# A minibinder against a NO VEIN C-terminal domain

The binder covered a surface made of several β-strands, a neighbouring helix and the target's C-terminal tail, where lysines and an arginine lay among hydrophobic patches and a few acidic side chains. The target was a Protein NO VEIN C-terminal domain-containing protein from Flavobacteriales, and the sequence used may represent a single domain of it.

Target sequence: MKKREIKDVHKNSCGSIATCKENGREFVLKNANDFYKVRIDNGVVPKGEEPKCCDYYFFKEDEIEIFVELKGSDVKRAFLQIEQSIKDFSYKYPKNYAFVISSKMPKSTDEQRAMDKFKKNNKNVSLRVKTNKLECSYNSDSKDIENIK

The binder was a 65-residue minibinder that met this surface with two helices.

Starting sequence: MNLDHARRWYETEKRNLREQYRRSLAKAGRGGRAALRRQFEGDMELARQNYRFDRKFILAMLAAQ

Predicted complex (target, then binder):
Amino acid sequence: MKKREIKDVHKNSCGSIATCKENGREFVLKNANDFYKVRIDNGVVPKGEEPKCCDYYFFKEDEIEIFVELKGSDVKRAFLQIEQSIKDFSYKYPKNYAFVISSKMPKSTDEQRAMDKFKKNNKNVSLRVKTNKLECSYNSDSKDIENIK
Amino acid sequence: MNLDHARRWYETEKRNLREQYRRSLAKAGRGGRAALRRQFEGDMELARQNYRFDRKFILAMLAAQ
């Protein structure tokens, strides 16, 4: 397994609220002061480079990793992009999340199968697919994130 | 993630989806109601499936201990 390095220039210290938003789709993390935000696609990974990675990565050292894809309707491709990003960048911290914020639900048999395959291949990663917006908060007592909206 | 965390995530998600649906209906008038209902129903089903998967997986891990 080849792991790629994220240089410090790409690691942006977060304030109390960290966000990423593209094309009307948004992820929000509250209580994010000790997190870093990284732009992977068109950031750490040059625009157009294959294999495609996800859009953003948020991490709190030694605790939590969050991979985020802001996707239109092609949720199956989102799963592949996140899987590639986990392969390339994950430090295997204790808590791992994959968030797909999309314009549609993965309702088809084919999309459900792809989602199940992702979960089976990445059992340590909590996958969530949500339309339009996901808002979470870091809880320092549990050292985990909680669903807010 | 443990069973309680998975349950809290799911219960919170359901609450949020219901509220979002309620607010969307208030804005939409009659012309968009069917589409909003279908989106709400799909979002609720996905939330249920995520919880069922997490629960099954956590229970399988606990049974293996």
């Amino acid at each position: 397994m080849k792991k790629r390095e994220i240089k410090d220039v790409h690691k942006n210290s977060c304030g109390s609220i960290a966000t990423c938003k593209e094309n009307g789709r948004e992820f929000v993390l509250k209580n994010a002061n000790d997190f870093y935000k990284v732009r992977i696609d068109n950031g750490v990974v040059p625009k157009g480079e294959e294999p495609k990675c996800c859009d953003y990565y948020f991490f709190k050292e030694d605790e939590i990793e969050i991979f985020v894809e802001l996707k239109g309707s092609d949720v199956k491709r989102a799963f592949l992009q996140i899987e590639q990003s986990i392969k390339d960048f994950s430090y295997k911290y204790p808590k791992n999340y994959a968030f797909v914020i999309s314009s549609k639900m993965p309702k088809s048999t084919d999309e459900q199968r792809a989602m199940d395959k992702f979960k089976k291949n990445n059992k340590n990663v909590s996958l969530r697919v949500k339309t339009n917006k996901l808002e979470c908060s870091y809880n320092s007592d549990s050292k985990d994130i909680e669903n807010i909206k | 993630m443990n069973l309680d965390h998975a349950r809290r995530w799911y219960e919170t998600e359901k609450r949020n989806l219901r509220e979002q649906y309620r607010r969307s209906l208030a804005k939409a008038g009659r012309g968009g109601r069917a589409a909003l209902r279908r989106q709400f129903e799909g979002d609720m089903e996905l939330a249920r499936q995520n919880y069922r998967f997490d629960r099954k997986f956590i229970l399988a891990m606990l049974a293996a201990q």

All structures and outcomes here were computed rather than measured, with each mutation judged by how a structure prediction model rated the interface. Every candidate was made from the best design up to that point, called the reference, and was compared with it. Mutations always refer to the binder, and residue numbers above 65 always belong to the target.

## Helix 1 and the target's C-terminal strand

The first candidate carried R8H in helix 1, where the arginine formed a salt bridge with target E146. It ranked lower than the starting design. H8 made no steady contact with the target, and the packing of binder W9 against C136 and of L46 against V129 was also lost. Histidine is shorter than arginine and mostly uncharged, so it was probably a poor partner for the glutamate.

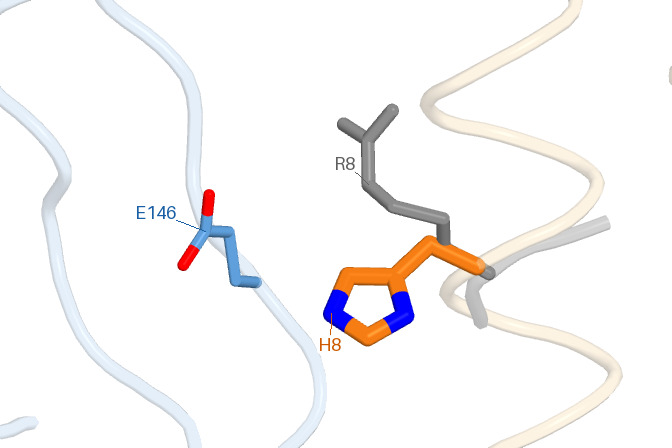
R8H beside target E146, with the old side chain in gray, the new one in orange and the target in blue. These views use one predicted model apiece and draw its polar contacts as dashes; a bond that most other predictions lack is treated as absent in the text.

H5K and R15D were introduced together in helix 1. H5 rested against target D144 and hydrogen-bonded to the backbone of I145, while R15 had no lasting contact with the target. The pair was predicted to be helpful, and this candidate became the reference. K5 kept the backbone bond and formed a salt bridge with D144, and D15 had no steady partner. Elsewhere, binder Q39 gained a hydrogen bond to T131 and R8 lost its bridge to E146. This comparison alone could not assign the gain to either mutation.

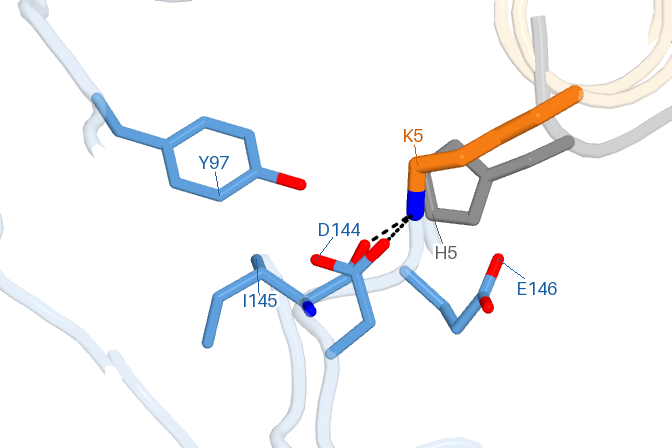
H5K with target Y97, D144, I145 and E146.

K5H then put the histidine back, replacing the lysine that bridged to D144 and bonded to the I145 backbone. The candidate ranked higher and took over as the reference. H5 packed against D144 and hydrogen-bonded to both it and the I145 backbone, while binder M1 lay against Y97 and R8 regained E146. Histidine apparently fitted this strand better than lysine did.

R15D was now the only difference from the start, so the net gain belonged to it. Direct contacts did not explain this, but swapping a positive charge for a negative one may have suited the lysine-rich target at a distance.

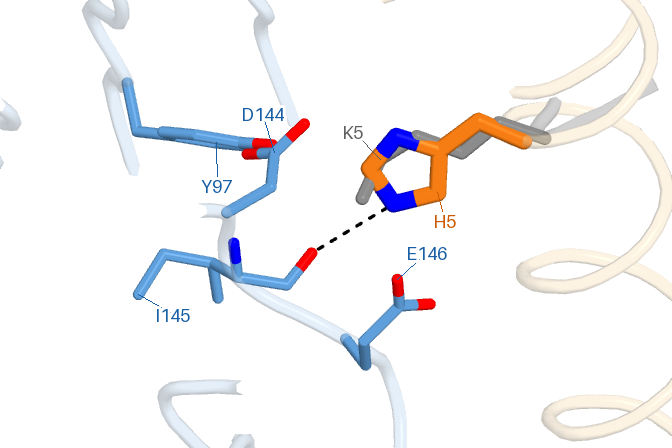
K5H with target Y97, D144, I145 and E146.

## The target's helix and tail

In helix 2, F53L replaced a phenylalanine that lay against M115 and D116 of the target's helix. The mutation was predicted to be advantageous and was carried forward with R15D in the new reference. L53 touched the same two residues, while binder Q49 gained packing against Q112 and R52 formed a salt bridge with D116. The smaller hydrophobic side chain may have let its neighbours settle closer to the target.

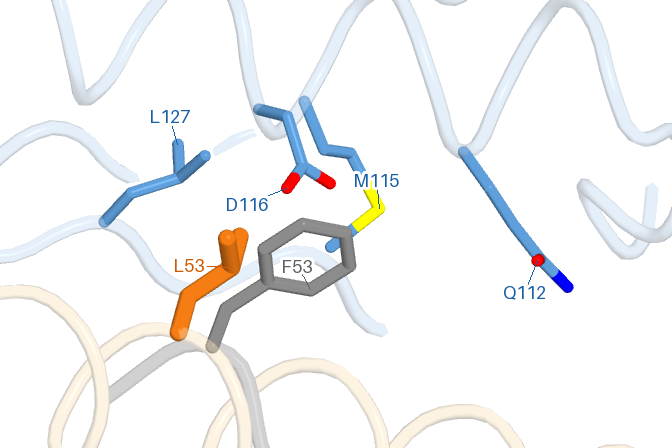
F53L among target Q112, M115, D116 and L127.

The next candidate combined N16E in helix 1 with D43Q in helix 2. N16 hydrogen-bonded to the backbone of target I148 and leaned on K149, and D43 touched M105 and hydrogen-bonded to T131. Together the mutations were predicted to be harmful. Q43 preserved both of the aspartate's contacts, but E16 only grazed the tail, and binder E13 lost its hold on K130 and N147. N16E was the likelier cause, since glutamate cannot donate a hydrogen bond as an amide can, though it was not tested alone.

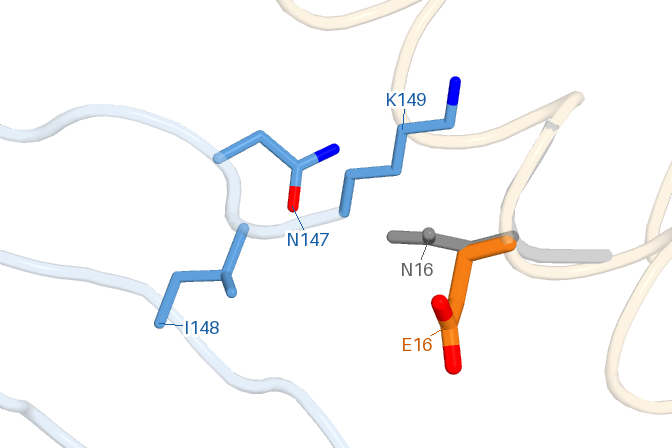
N16E near target N147, I148 and K149.

E45A shortened a helix 2 glutamate that only brushed target Q112. It was predicted to be harmless but brought no gain, and the reference stayed as it was. A45 had no steady target contact, consistent with a peripheral position that contributed little.

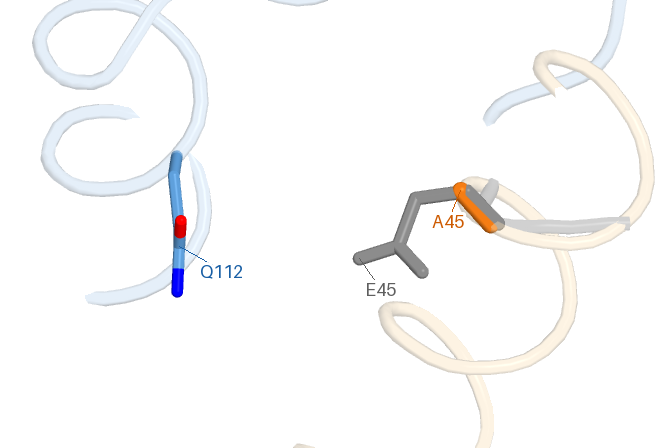
E45A next to target Q112.

N50E and F57Y changed two positions in helix 2. N50 sat against target R128 and hydrogen-bonded to the V129 backbone, and F57 lay across K119, K120 and K123. This candidate ranked far lower. E50 kept the asparagine's contacts and added M115, while Y57 kept the lysines and added a hydrogen bond to D116. At the binder's N-terminal end, however, M1 left Y97 and H5 lost its bond to I145. Placing a charge beside a methionine and the strand backbone may have been costly, but the two mutations could not be separated.

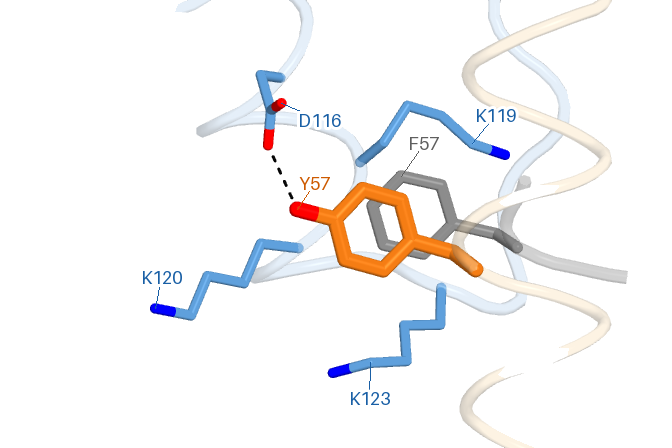
F57Y with target D116, K119, K120 and K123.

## Side chains along both binder helices

E13Q was paired with G42Q. In helix 1, E13 packed against target K130, formed a salt bridge with it and hydrogen-bonded to N147, whereas G42 in helix 2 scarcely reached M105. The combination was predicted to be strongly damaging. Q13 retained the packing and the hydrogen bond but not the salt bridge, Q42 rested on M105, and binder H5 lost a hydrogen bond to E146. Removing the charge opposite K130 was a plausible cause, although G42Q may have contributed.

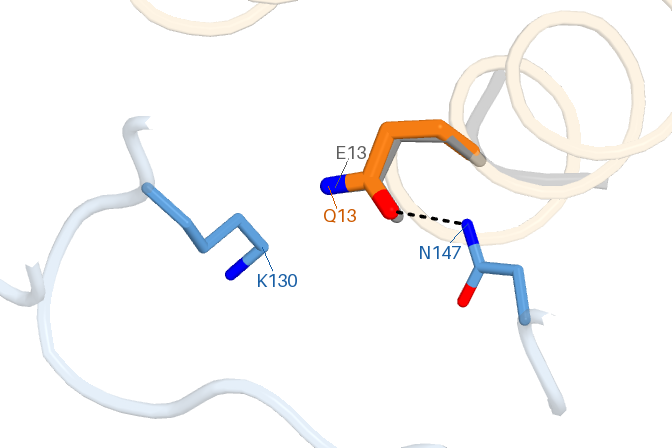
E13Q with target K130 and N147.

Another candidate carried L53P and F57Y, altering the leucine against target M115 and D116 and the phenylalanine against K119, K120 and K123. It fell far below the reference. The binder could not be placed on the target with confidence, so no new contacts could be read. Proline lacks the backbone NH needed within a helix and probably disturbed helix 2, although the share of F57Y remained unknown.

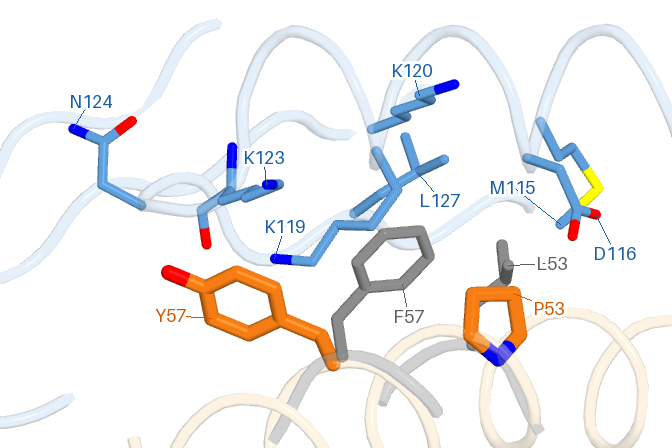
L53P and F57Y, laid onto the reference pose, with target residues including M115, D116, K119, K120 and K123.

N16E appeared again, this time with K56L. N16 held the target's tail at I148 and K149, and K56 in helix 2 formed a salt bridge with D116. These mutations were predicted to be very harmful. L56 had no steady partner, E16 again made only glancing contact, and binder E13 again lost its salt bridge to K130 and its bond to N147. The repeated pattern suggested that E16 unsettled E13, perhaps through repulsion between glutamates one helical turn apart. Losing the bridge to D116 may have added to the cost.

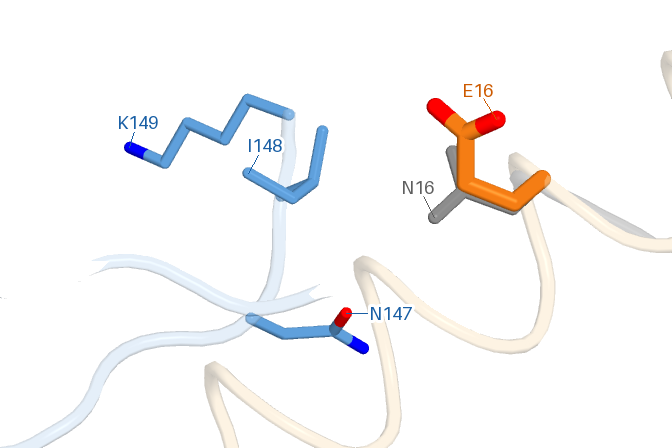
N16E alongside target N147, I148 and K149.

Q49L replaced a helix 2 glutamine that rested on target Q112. The candidate ranked about level with the reference and was not kept. L49 reached both Q112 and M115, and binder F57 gained contact with D116, but R52 lost its salt bridge to D116 and N16 no longer touched K149. The added packing and the losses may have cancelled out.

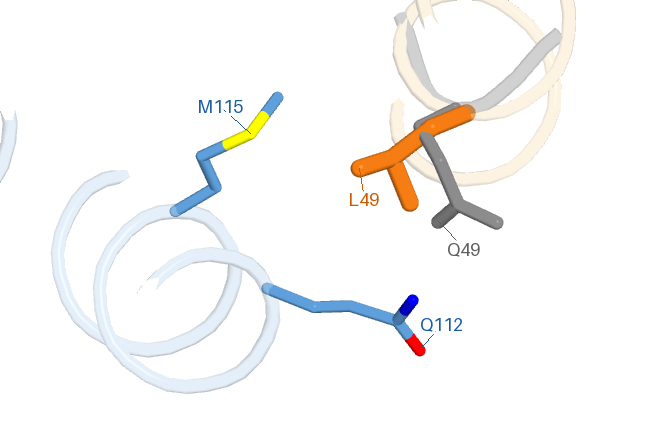
Q49L with target Q112 and M115.

W9L changed the helix 1 tryptophan, which lay among target F99, R128, I145, E146 and N147 and made a backbone hydrogen bond to N147. This single mutation was predicted to be severely damaging. L9 touched only E146 and I148, and binder M1, T12 and E13 lost packing against R128, I148 and K130, respectively. Leucine was probably too small to replace a broad ring that spanned several target strands.

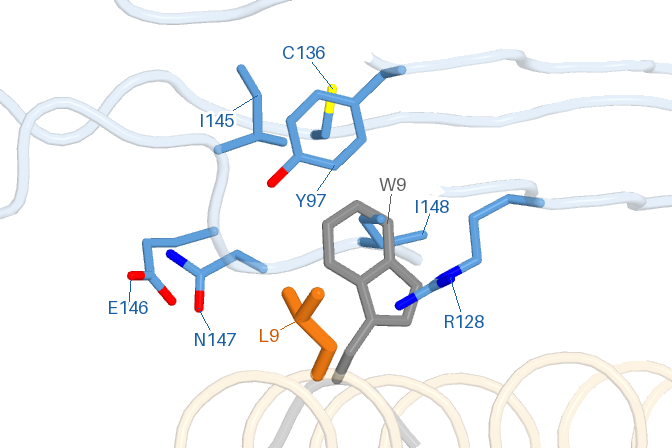
W9L among target Y97, R128, C136 and I145 to I148.

## Around the target's R128–T131 strand

H5K was next combined with N50Q. H5 hydrogen-bonded to target D144, E146 and the I145 backbone, while N50 touched R128 and bonded to the V129 backbone. The result ranked lower than the reference. K5 made only a salt bridge with D144, and binder R8 lost its bridge to E146, as it had with the earlier K5. Q50 kept the asparagine's contacts and added packing on V129. The earlier preference for histidine suggested that H5K accounted for at least part of the drop.

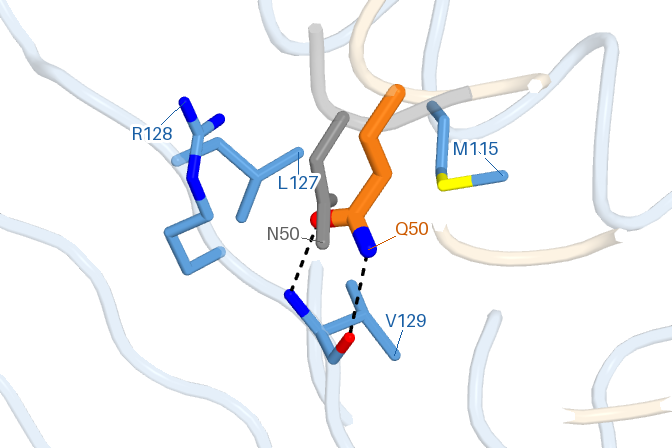
N50Q with target M115, L127, R128 and V129.

G42Y put a large ring in place of the glycine that hardly met target M105. It was predicted to be tolerated, with no clear change in rank, and was not carried forward. Y42 packed against M105, P106 and T131, but binder D43 lost contact with M105 and H5 lost its bond to E146. The position evidently had room for bulk, which made E13Q the more likely source of harm in its pairing with G42Q.

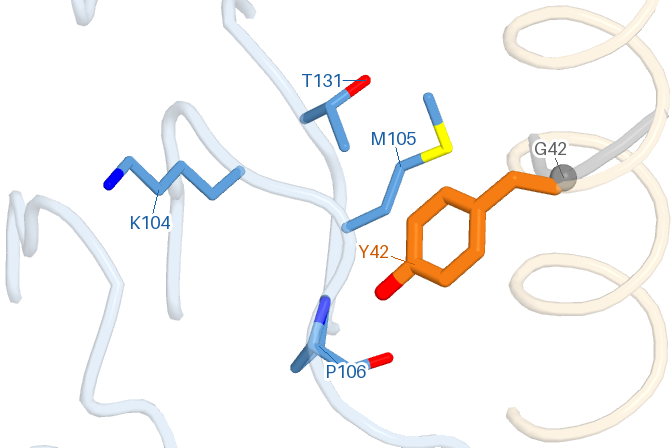
G42Y beside target K104, M105, P106 and T131.

N50D and R52K altered the asparagine that met target R128 and the V129 backbone, and the arginine that bridged to D116. The candidate ranked far lower, and the prediction gave no reliable placement from which to read contacts. One possible reason was that aspartate, despite its similar shape, cannot donate a hydrogen bond to the backbone. Both candidates with an acid at position 50 fared very poorly, but each carried a second mutation.

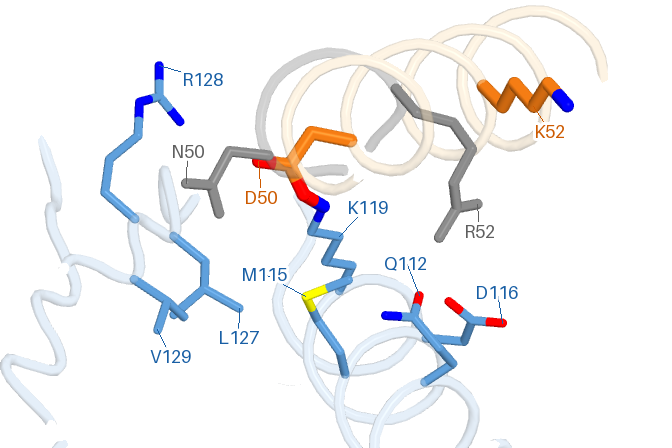
N50D and R52K, laid onto the reference pose, with target residues including Q112, M115, D116, R128 and V129.

E45D and D54E changed the lengths of two acidic side chains in helix 2. E45 lay just within reach of target Q112, and D54 formed a salt bridge with R128. The pair was predicted to be highly damaging. The binder shifted on the target, neither new residue held a steady contact, and H5 came away from D144. Because position 45 had accepted alanine, D54E was the stronger suspect, possibly because the bridge to R128 required the shorter side chain.

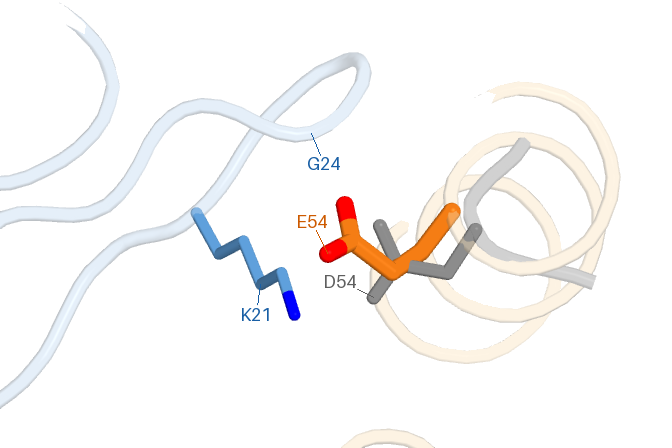
D54E with target K21 and G24, with the reference binder laid onto the candidate's pose.

E13Q was also tried with L46V. E13 engaged target K130 and N147, while L46 in helix 2 nestled among M105, P106, V129 and K130. This candidate ranked far below the reference. Q13 only skimmed the target, and V46 kept M105 and P106 but traded V129 and K130 for K107. Binder Q39 and D43 both lost their hydrogen bonds to T131. The missing charge and the shorter, β-branched valine may each have loosened the fit along this strand.

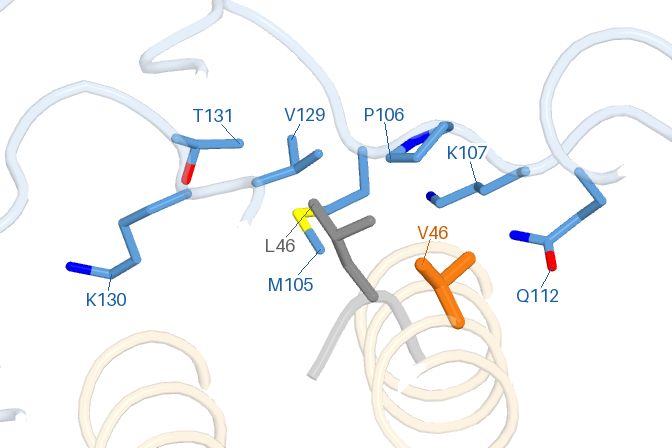
L46V among target residues including M105, P106, K107, V129, K130 and T131.

D54W exchanged the aspartate that paired with target R128 for a tryptophan. It was predicted to be very harmful, and no trustworthy arrangement of the complex emerged. Taken with the D54E candidate, this suggested that the position needed a side chain both short and acidic.

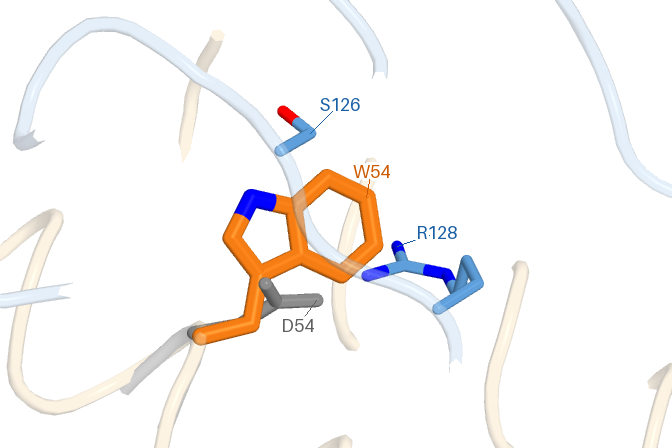
D54W, laid onto the reference pose, beside target S126 and R128.

## The interface as a whole

The best design of the series was the reference carrying R15D and F53L. It ranked far higher than the start, and its interface was predicted with confidence.

Final sequence: MNLDHARRWYETEKDNLREQYRRSLAKAGRGGRAALRRQFEGDMELARQNYRLDRKFILAMLAAQ

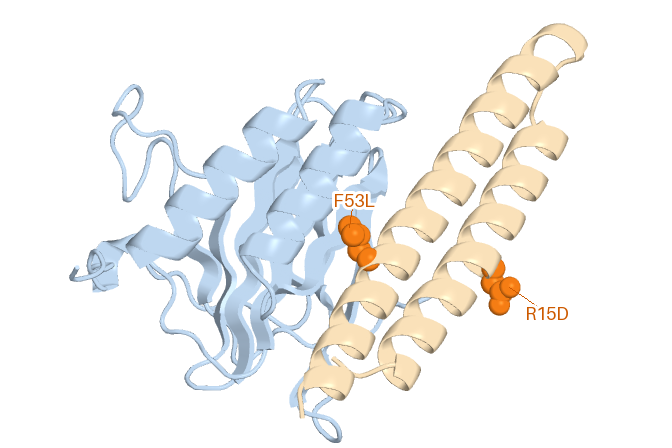
The whole final complex, with the target in pale blue, the binder in pale orange and the side chains changed by R15D and F53L as orange spheres.

On helix 1, the predictions favored a large aromatic residue, W9, across the target's strands, with polar partners around it. Histidine was preferred to lysine at position 5, opposite target D144 to E146, and arginine to histidine at position 8, opposite E146. Paired mutations pointed less firmly to an acid at position 13 for target K130 and a neutral amide at position 16 for the tail backbone. Aspartate ranked above arginine at position 15 without any steady target contact.

On helix 2, the predictions favored leucine over phenylalanine at position 53, against target M115, and the short acid D54 opposite R128. Evidence from paired mutations also supported keeping L46 in its hydrophobic patch, the amide N50 at the V129 backbone, the basic R52 and K56 near D116, and F57 against the lysines of the target's helix. Positions 42, 45 and 49 each accepted a single substitution without gain.

The changes to avoid, by these predictions, were shrinking W9 or enlarging D54 and, less certainly, neutralizing E13, placing acids at positions 16 or 50, or putting proline in helix 2. Negative charge suited this lysine-rich surface only at particular positions, and extra contacts alone did not make a candidate rank higher.